The target is a bacterial HigB family toxin from a type II toxin-antitoxin system.

Target sequence: MKSLTSPEFWKAYAALPKDSRTAARKAYHLWKQDPHHRSLRFQKRGRYWRICFGSGCRALAVAVPDGYLWFWIGKHDEYERLLKGS

Starting nanobody, numbered sequentially along the chain: EVQLVESGGGLVQPGRSLTLSCAASGFTVSDYEMGWYRQAPGKQRELVAAIDDDRTEYADSVKGRFTISRDNAKNSIYLQMNSLRPEDTALYYCAIIIKVYLYGKIRGVRHYWGQGTQVTVSS

Modelled complex:
């Protein structure tokens, strides 16, 4: 199972505060070891897959034939606005 | 392993027809938007036709001449190319089209490509 990232993901990642970026790296490490770890809450939400991490952070992926493409990362309030348009 | 294998290309005279085939493996074609792209020498790869849940889309230059179709039992897509013209000469690629939507708009597109099949239309 592959983990892919988009340029848009890294742009959003770079815009996060330092503490949130640190939490994101920890969440990614855990996701690679155990994507079903309960603390991640890796779940399908509509057409996308989501993890939760740090203080109110979310990351989103779309399923692709050979894994997941992570295309967005950000805070919970941005995530809620994003889902209203999906 | 995800694979797309195109076939059916060749050399044909203007006004003739060809059928291209794309055999898919490692995934189910009906689960994804699929398409045919083409690339002439020195030009960018362009969409020719796409299919998603029985909806189809065509480039303006091929409308009425080309037809995309899908056979789920054979896990394949096809491109019927009629009334071929010299400007249709290109390397034709089968593709899986992955679109990412944010705020109701497309924010990213990623492709999985086959190796391509050459179509040459010449006298």
């Amino acid at each position: 199972m592959k983990s892919l990232t988009s340029p848009e993901f890294w742009k959003a990642y770079a815009a996060l505060p330092k503490d949130s970026r640190t939490a994101a790296r920890k969440a990614y490490h855990l996701w690679k070891q155990d994507p079903h770890h309960r603390s991640l809450r890796f779940q399908k939400r509509g057409r996308y897959w989501r993890i939760c991490f740090g203080s109110g952070c979310r990351a989103l992926a779309v399923a692709v034939p050979d894994g997941y493409l992570w295309f967005w990362i950000g805070k919970h309030d941005e995530y809620e606005r994003l889902l209203k348009g999906s | 392993e995800v694979q797309l294998v195109e076939s059916g290309g060749g050399l044909v005279q203007p006004g003739r027809s060809l059928t291209l085939s794309c055999a898919a493996s490692g995934f189910t074609v009906s689960d994804y938007e699929m398409g045919w792209y083409r690339q002439a020498p020195g030009k960018q790869r362009e969409l020719v036709a796409a299919i998603d849940d029985d909806r189809t889309e065509y480039a303006d230059s091929v409308k009425g001449r080309f037809t995309i179709s899908r056979d789920n039992a054979k896990n394949s897509i096809y491109l019927q190319m009629n009334s071929l013209r010299p400007e249709d000469t290109a390397l034709y690629y089968c593709a899986i089209i992955i679109k990412v939507y944010l705020y109701g708009k497309i924010r990213g597109v990623r492709h999985y490509w086959g190796q391509g099949t050459q179509v040459t239309v010449s006298s």

All structures and outcomes here are computed rather than measured, with each effect judged by a score for the predicted interface.

Round 1 changes the binder's isoleucine 98 to threonine, and the result is inferior by the score. Ile98, in CDR3, rests against target Val64, whereas the Thr98 variant cannot be placed on the target with confidence. A smaller, polar side chain may suit this hydrophobic spot poorly. The starting design stays.

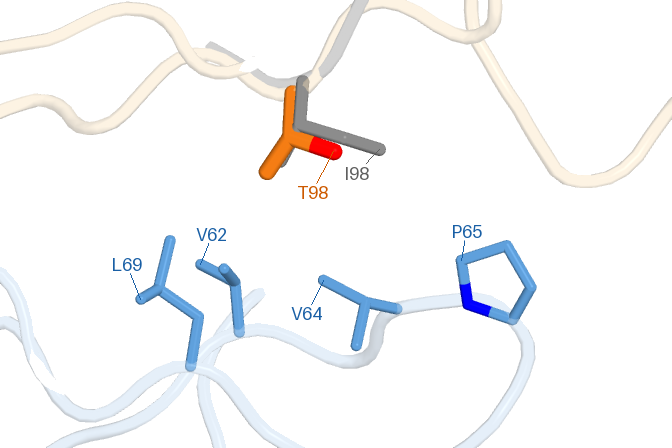
Binder isoleucine 98 to threonine, with the old side chain gray, the new one orange, and target Val62, Val64, Pro65 and Leu69 blue. Throughout, dashed lines are the polar contacts of just the one model drawn; some don't hold up in repeat predictions, and the text doesn't count them.

Round 2, leucine 102 to isoleucine in CDR3, gives a predicted loss. Leu102 lies against target Phe71, Trp72 and Leu82, and its isomer yields no reliable pose. Since both are hydrophobic, the position of the branch probably matters. Leu102 is retained.

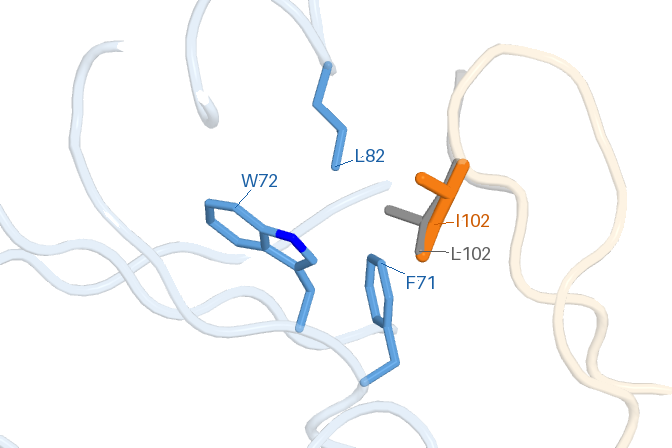
Binder leucine 102 to isoleucine, with target Phe71, Trp72 and Leu82.

In round 3, changing the binder's isoleucine 98 to proline is inferior to the best design so far. The pose becomes uncertain, so the contact with target Val64 cannot be followed. Proline restricts the backbone and removes its amide hydrogen, which could distort the base of CDR3. Ile98 stays.

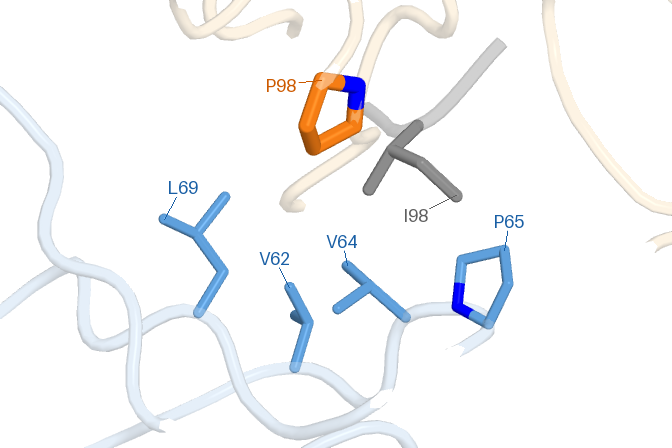
Binder isoleucine 98 to proline, near target Val62, Val64, Pro65 and Leu69.

Round 4 takes CDR1 tyrosine 32 to phenylalanine for a predicted gain. Either ring sits against target Val64 and Pro65. Shedding a hydroxyl beside these nonpolar residues is chemically reasonable, but the unchanged contacts do not explain the gain. Phe32 is carried forward.

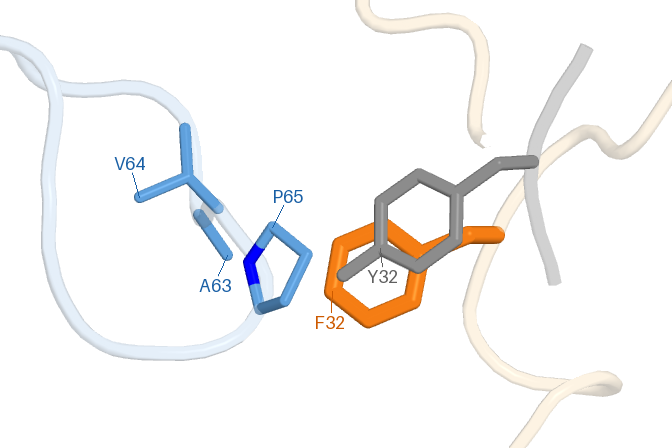
Binder tyrosine 32 to phenylalanine, beside target Ala63, Val64 and Pro65.

Round 5 changes CDR3 isoleucine 96 to leucine, and a predicted loss follows. Ile96 touches target Pro65, while the Leu96 variant has no dependable placement. Isoleucine's branch close to the backbone may help support the start of the loop. The replacement is dropped.

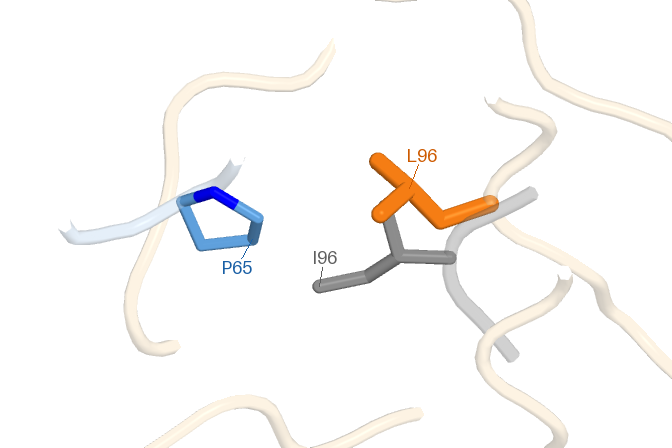
Binder isoleucine 96 to leucine, beside target Pro65.

Round 6, arginine 110 to lysine in CDR3, leaves the score about the same. Both side chains only graze target Leu4 and Leu69, and both are positively charged, so little changes at the interface. Arg110 stays.

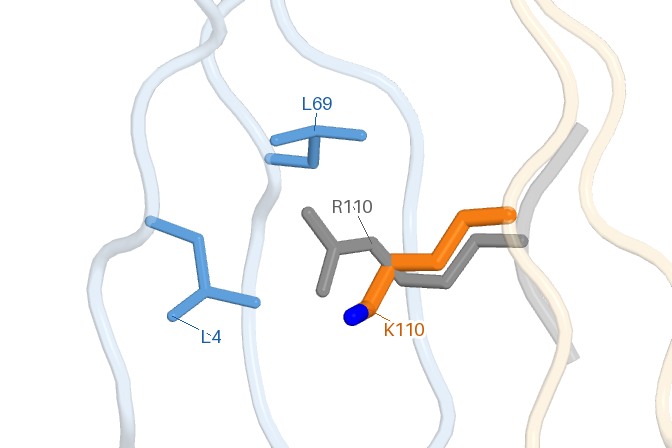
Binder arginine 110 to lysine, with target Leu4 and Leu69.

Round 7 changes CDR3 glycine 108 to valine and is far superior by the score. Neither residue holds a steady contact with the target, but the surrounding loop makes new ones: binder Val100 meets target Tyr48, binder Leu102 reaches target Glu8, and binder Tyr101 trades target Arg47 for Gly85. A backbone hydrogen bond between binder Gly104 and target Gly85 is lost.

Valine permits fewer backbone conformations than glycine, so it may act indirectly by favoring a loop shape that fits the target. Val108 joins Phe32 in the best design so far.

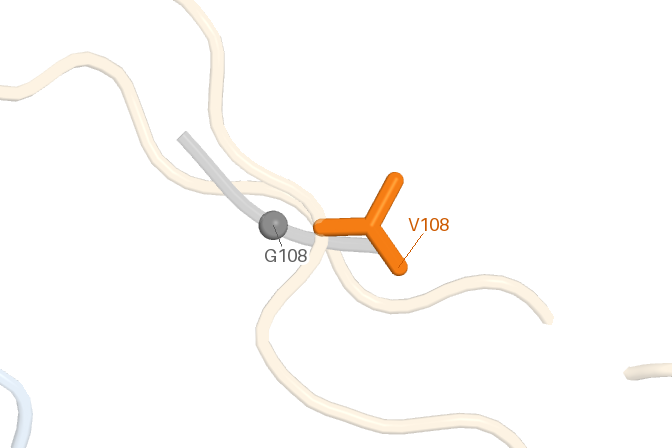
Binder glycine 108 to valine, with no target residue near enough to draw.

Round 8 pairs isoleucine 98 to leucine with arginine 110 to lysine in the binder, at a predicted loss. Leu98 still touches target Val64, and Lys110 keeps the packing that Arg110 now has with target Leu4 and Leu69. However, binder Tyr112 no longer packs against target Asp66. The earlier rounds make position 98 the likelier cause, though this pair does not isolate it. Neither replacement is kept.

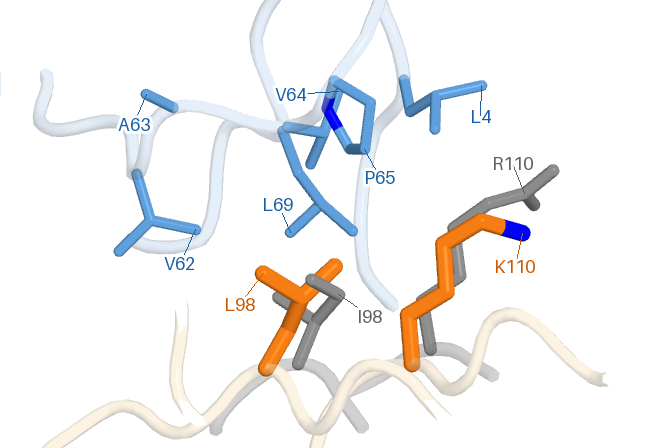
Binder isoleucine 98 to leucine and arginine 110 to lysine, with target Leu4, Val64, Pro65 and Leu69.

In round 9, CDR3 valine 109 to tyrosine proves inferior by the score. Tyr109 preserves the contacts with target Ser6 and Leu69 and adds a hydrogen bond to target Glu8, but binder Arg110 comes away from target Leu4 and Leu69. The large ring may disturb neighboring packing that is worth more than the new bond. Val109 stays.

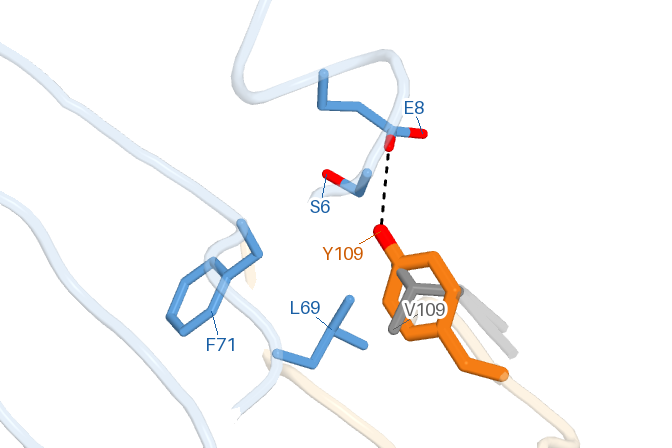
Binder valine 109 to tyrosine, among target Ser6, Glu8, Leu69 and Phe71.

Round 10 takes CDR3 lysine 105 to arginine with no appreciable predicted change. Neither side chain engages the target consistently, and the charge is conserved. The design keeps Lys105.

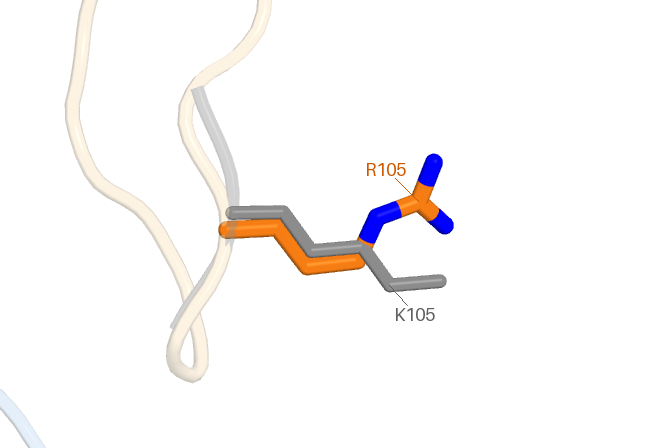
Binder lysine 105 to arginine, with no target residue close enough to show.

Round 11 changes CDR3 arginine 107 to lysine, and the score is essentially level. Arg107 forms a salt bridge with target Glu8, which Lys107 preserves while also packing against that residue. Either positive group appears to serve. Arg107 is retained.

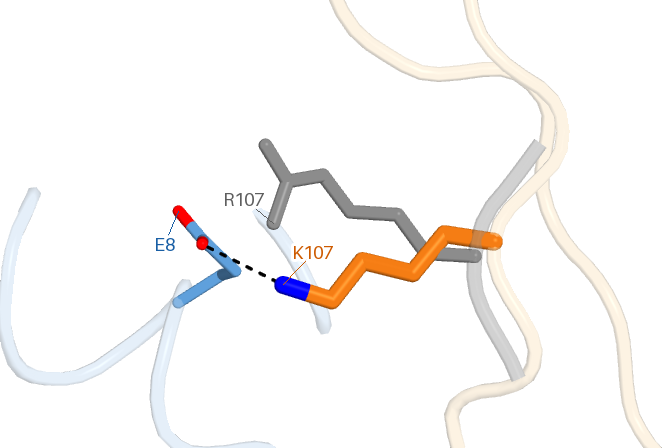
Binder arginine 107 to lysine, beside target Glu8.

Round 12, tyrosine 101 to glycine in CDR3, is about neutral by the score. The contact with target Gly85 disappears, as does that between binder Leu102 and target Glu8. The hydrogen bond to target Tyr48 survives because it comes from the binder's backbone, which may be why the whole ring is dispensable. With nothing gained, Tyr101 stays.

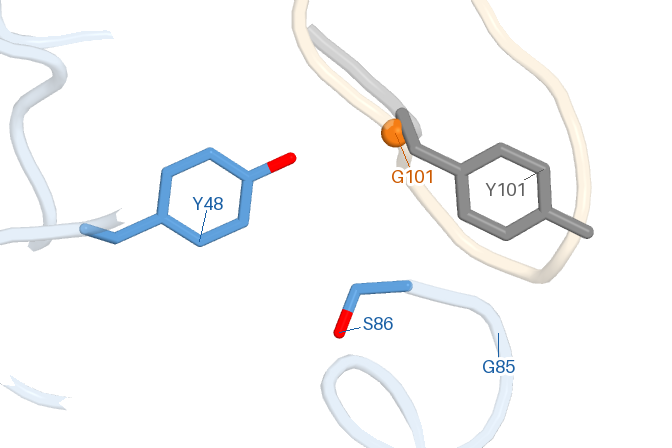
Binder tyrosine 101 to glycine, near target Tyr48, Gly85 and Ser86.

Round 13 combines valine 109 to tryptophan with tyrosine 112 to phenylalanine in CDR3, and the predicted loss is large. Trp109 gives up target Ser6 and Leu69 and finds no steady partner. Phe112 stays against target Val64 and Pro65 but loses both packing and a hydrogen bond with target Asp66. Elsewhere, binder Val108 picks up target Ser6, while binder Tyr101 and Arg110 leave target Gly85 and Leu4, respectively. Excess bulk, the missing hydroxyl or both could be responsible. The pair is discarded.

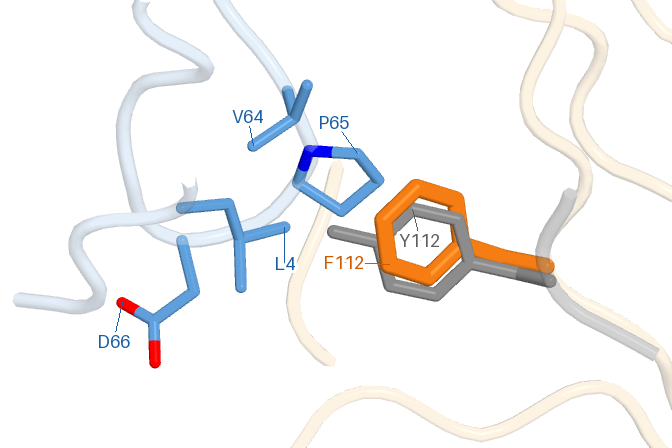
Binder tyrosine 112 to phenylalanine, with target Leu4, Val64, Pro65 and Asp66.

In round 14, CDR3 valine 100 to tryptophan is inferior to the best design so far. Val100 nestles against target Tyr48, Val62 and Phe71, and Trp100 extends this patch to Leu69. Binder Asp52 also gains a salt bridge with target Arg47. Yet packing is lost between binder Arg110 and target Leu4, and between binder Tyr112 and target Asp66, suggesting that the indole fits at the expense of the rest of the loop. Val100 stays.

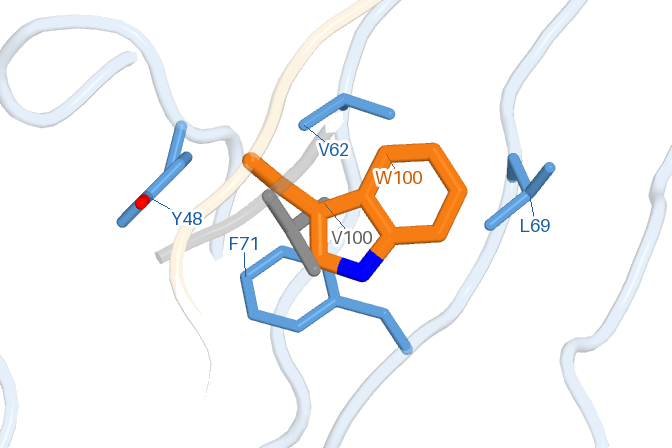
Binder valine 100 to tryptophan, among target Tyr48, Val62, Leu69 and Phe71.

Round 15 changes the binder's arginine 107 to asparagine and arginine 110 to phenylalanine, giving a predicted loss. Short, neutral Asn107 loses the salt bridge with target Glu8, while Phe110 maintains contact with target Leu4 and Leu69. Binder Leu102 also parts from target Glu8 and Trp72. The broken charge pair is a plausible cause, but neither replacement is tested alone. Both arginines stay.

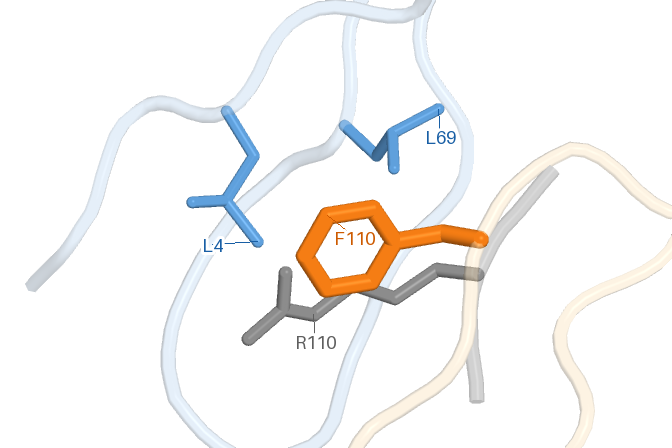
Binder arginine 110 to phenylalanine, with target Leu4 and Leu69.

Round 16 returns CDR1 phenylalanine 32 to tyrosine, and the score hardly moves. The ring still meets target Val64 and Pro65, although binder Ile96 slips off that proline. The advantage of phenylalanine in round 4 therefore seems to depend on context, since the design now carries Val108. Phe32 is retained.

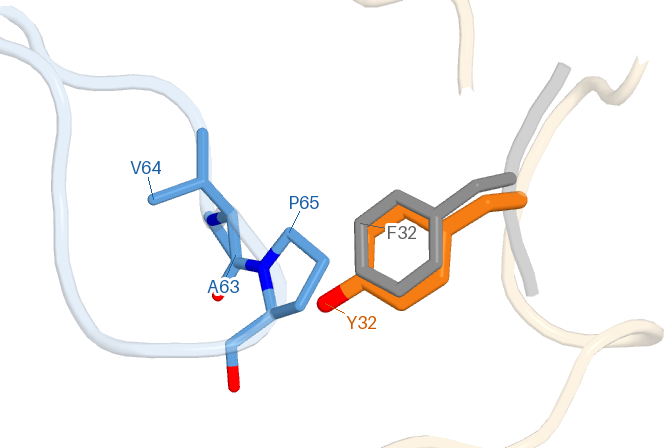
Binder phenylalanine 32 to tyrosine, beside target Ala63, Val64 and Pro65.

Round 17 pairs isoleucine 106 to proline with valine 109 to leucine in CDR3, and the result is superior by the score. Position 106 has no lasting target contact before or after. Leu109 keeps target Leu69 and exchanges Ser6 for Phe71. Binder Tyr103 gains target Arg81, while binder Ile96, Tyr101 and Leu102 lose target Pro65, Gly85 and Glu8, respectively.

Leucine may reach further into the hydrophobic patch without the bulk of a ring, and proline may stiffen the loop, but their contributions cannot be separated. Both are carried forward.

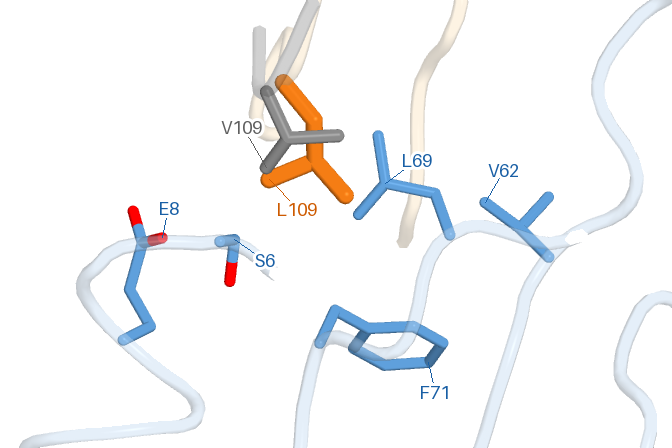
Binder valine 109 to leucine, among target Ser6, Glu8, Val62, Leu69 and Phe71.

Round 18 tries arginine 107 to lysine on this updated binder, with no clear predicted gain or loss. Both residues lie against target Glu8 and form the salt bridge, again suggesting that the charge is what counts. Binder Arg110 loses touch with target Leu69 at no evident cost. Arg107 stays.

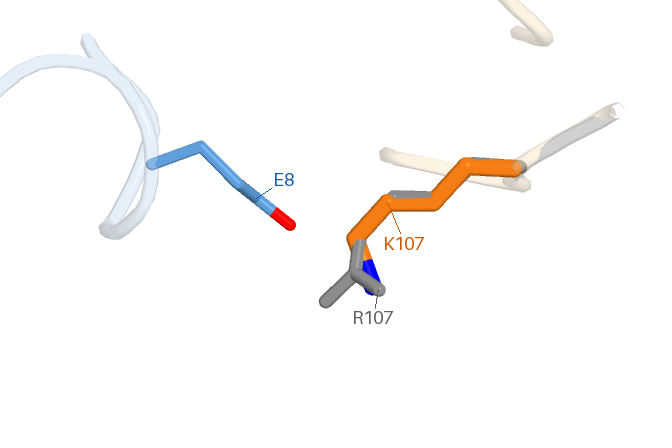
Binder arginine 107 to lysine, next to target Glu8.

Round 19 changes the binder's arginine 110 to lysine and roughly ties with the best design so far. Each packs against target Leu4 and Leu69, probably through the hydrocarbon stretch that both side chains have. Arg110 is retained.

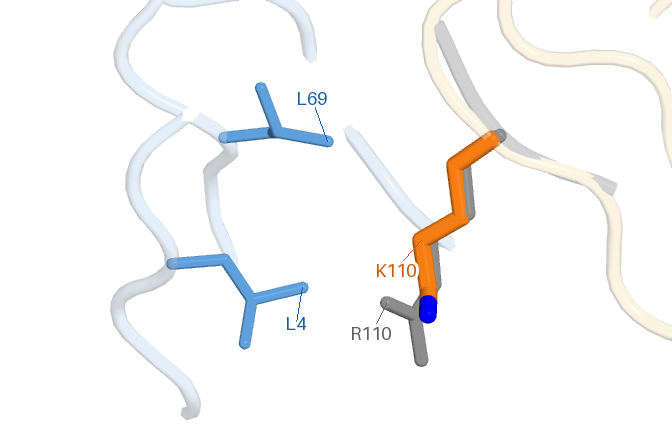
Binder arginine 110 to lysine, next to target Leu4 and Leu69.

The best design overall comes from round 17 and carries tyrosine 32 to phenylalanine, isoleucine 106 to proline, glycine 108 to valine and valine 109 to leucine. It is far superior to the start by the score, and its interface is predicted with confidence.

Final sequence: EVQLVESGGGLVQPGRSLTLSCAASGFTVSDFEMGWYRQAPGKQRELVAAIDDDRTEYADSVKGRFTISRDNAKNSIYLQMNSLRPEDTALYYCAIIIKVYLYGKPRVLRHYWGQGTQVTVSS

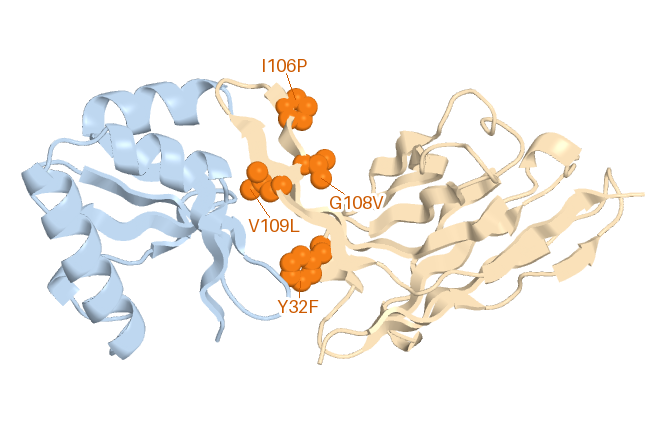
The whole final complex, with the target pale blue, the binder pale orange and side chains that differ from the start as orange spheres.

Against this target, the predictions favor a CDR3 that covers a largely hydrophobic surface with aliphatic side chains of the appropriate shape. Binder Ile98 meets target Val64, and binder Val100 meets target Tyr48, Val62 and Phe71. Binder Leu102 and Leu109 share target Phe71 and reach target Leu82 and Leu69, respectively. Aromatic rings flank this core: binder Phe32 and Tyr112 cover target Val64 and Pro65, with binder Val2 and Phe27 also on the proline, and binder Tyr103 lies against target Arg81 and Leu82.

The favored polar contacts are a positive residue at binder position 107 for target Glu8 and a backbone hydrogen bond from binder position 101 to target Tyr48. Binder Asp52 also pairs with target Arg47, though its importance is untested. Arginine and lysine do about equally well at binder positions 105, 107 and 110. Loop shape appears to matter too, since binder Val108 brings a large predicted gain with no steady contact of its own.

The predictions argue against bulky aromatics at binder positions 100 and 109, against threonine or proline at 98, and against swapping leucine and isoleucine at 96 or 102. Removing the charge at 107 or the hydroxyl at 112 also calls for caution, although each is seen only alongside another replacement.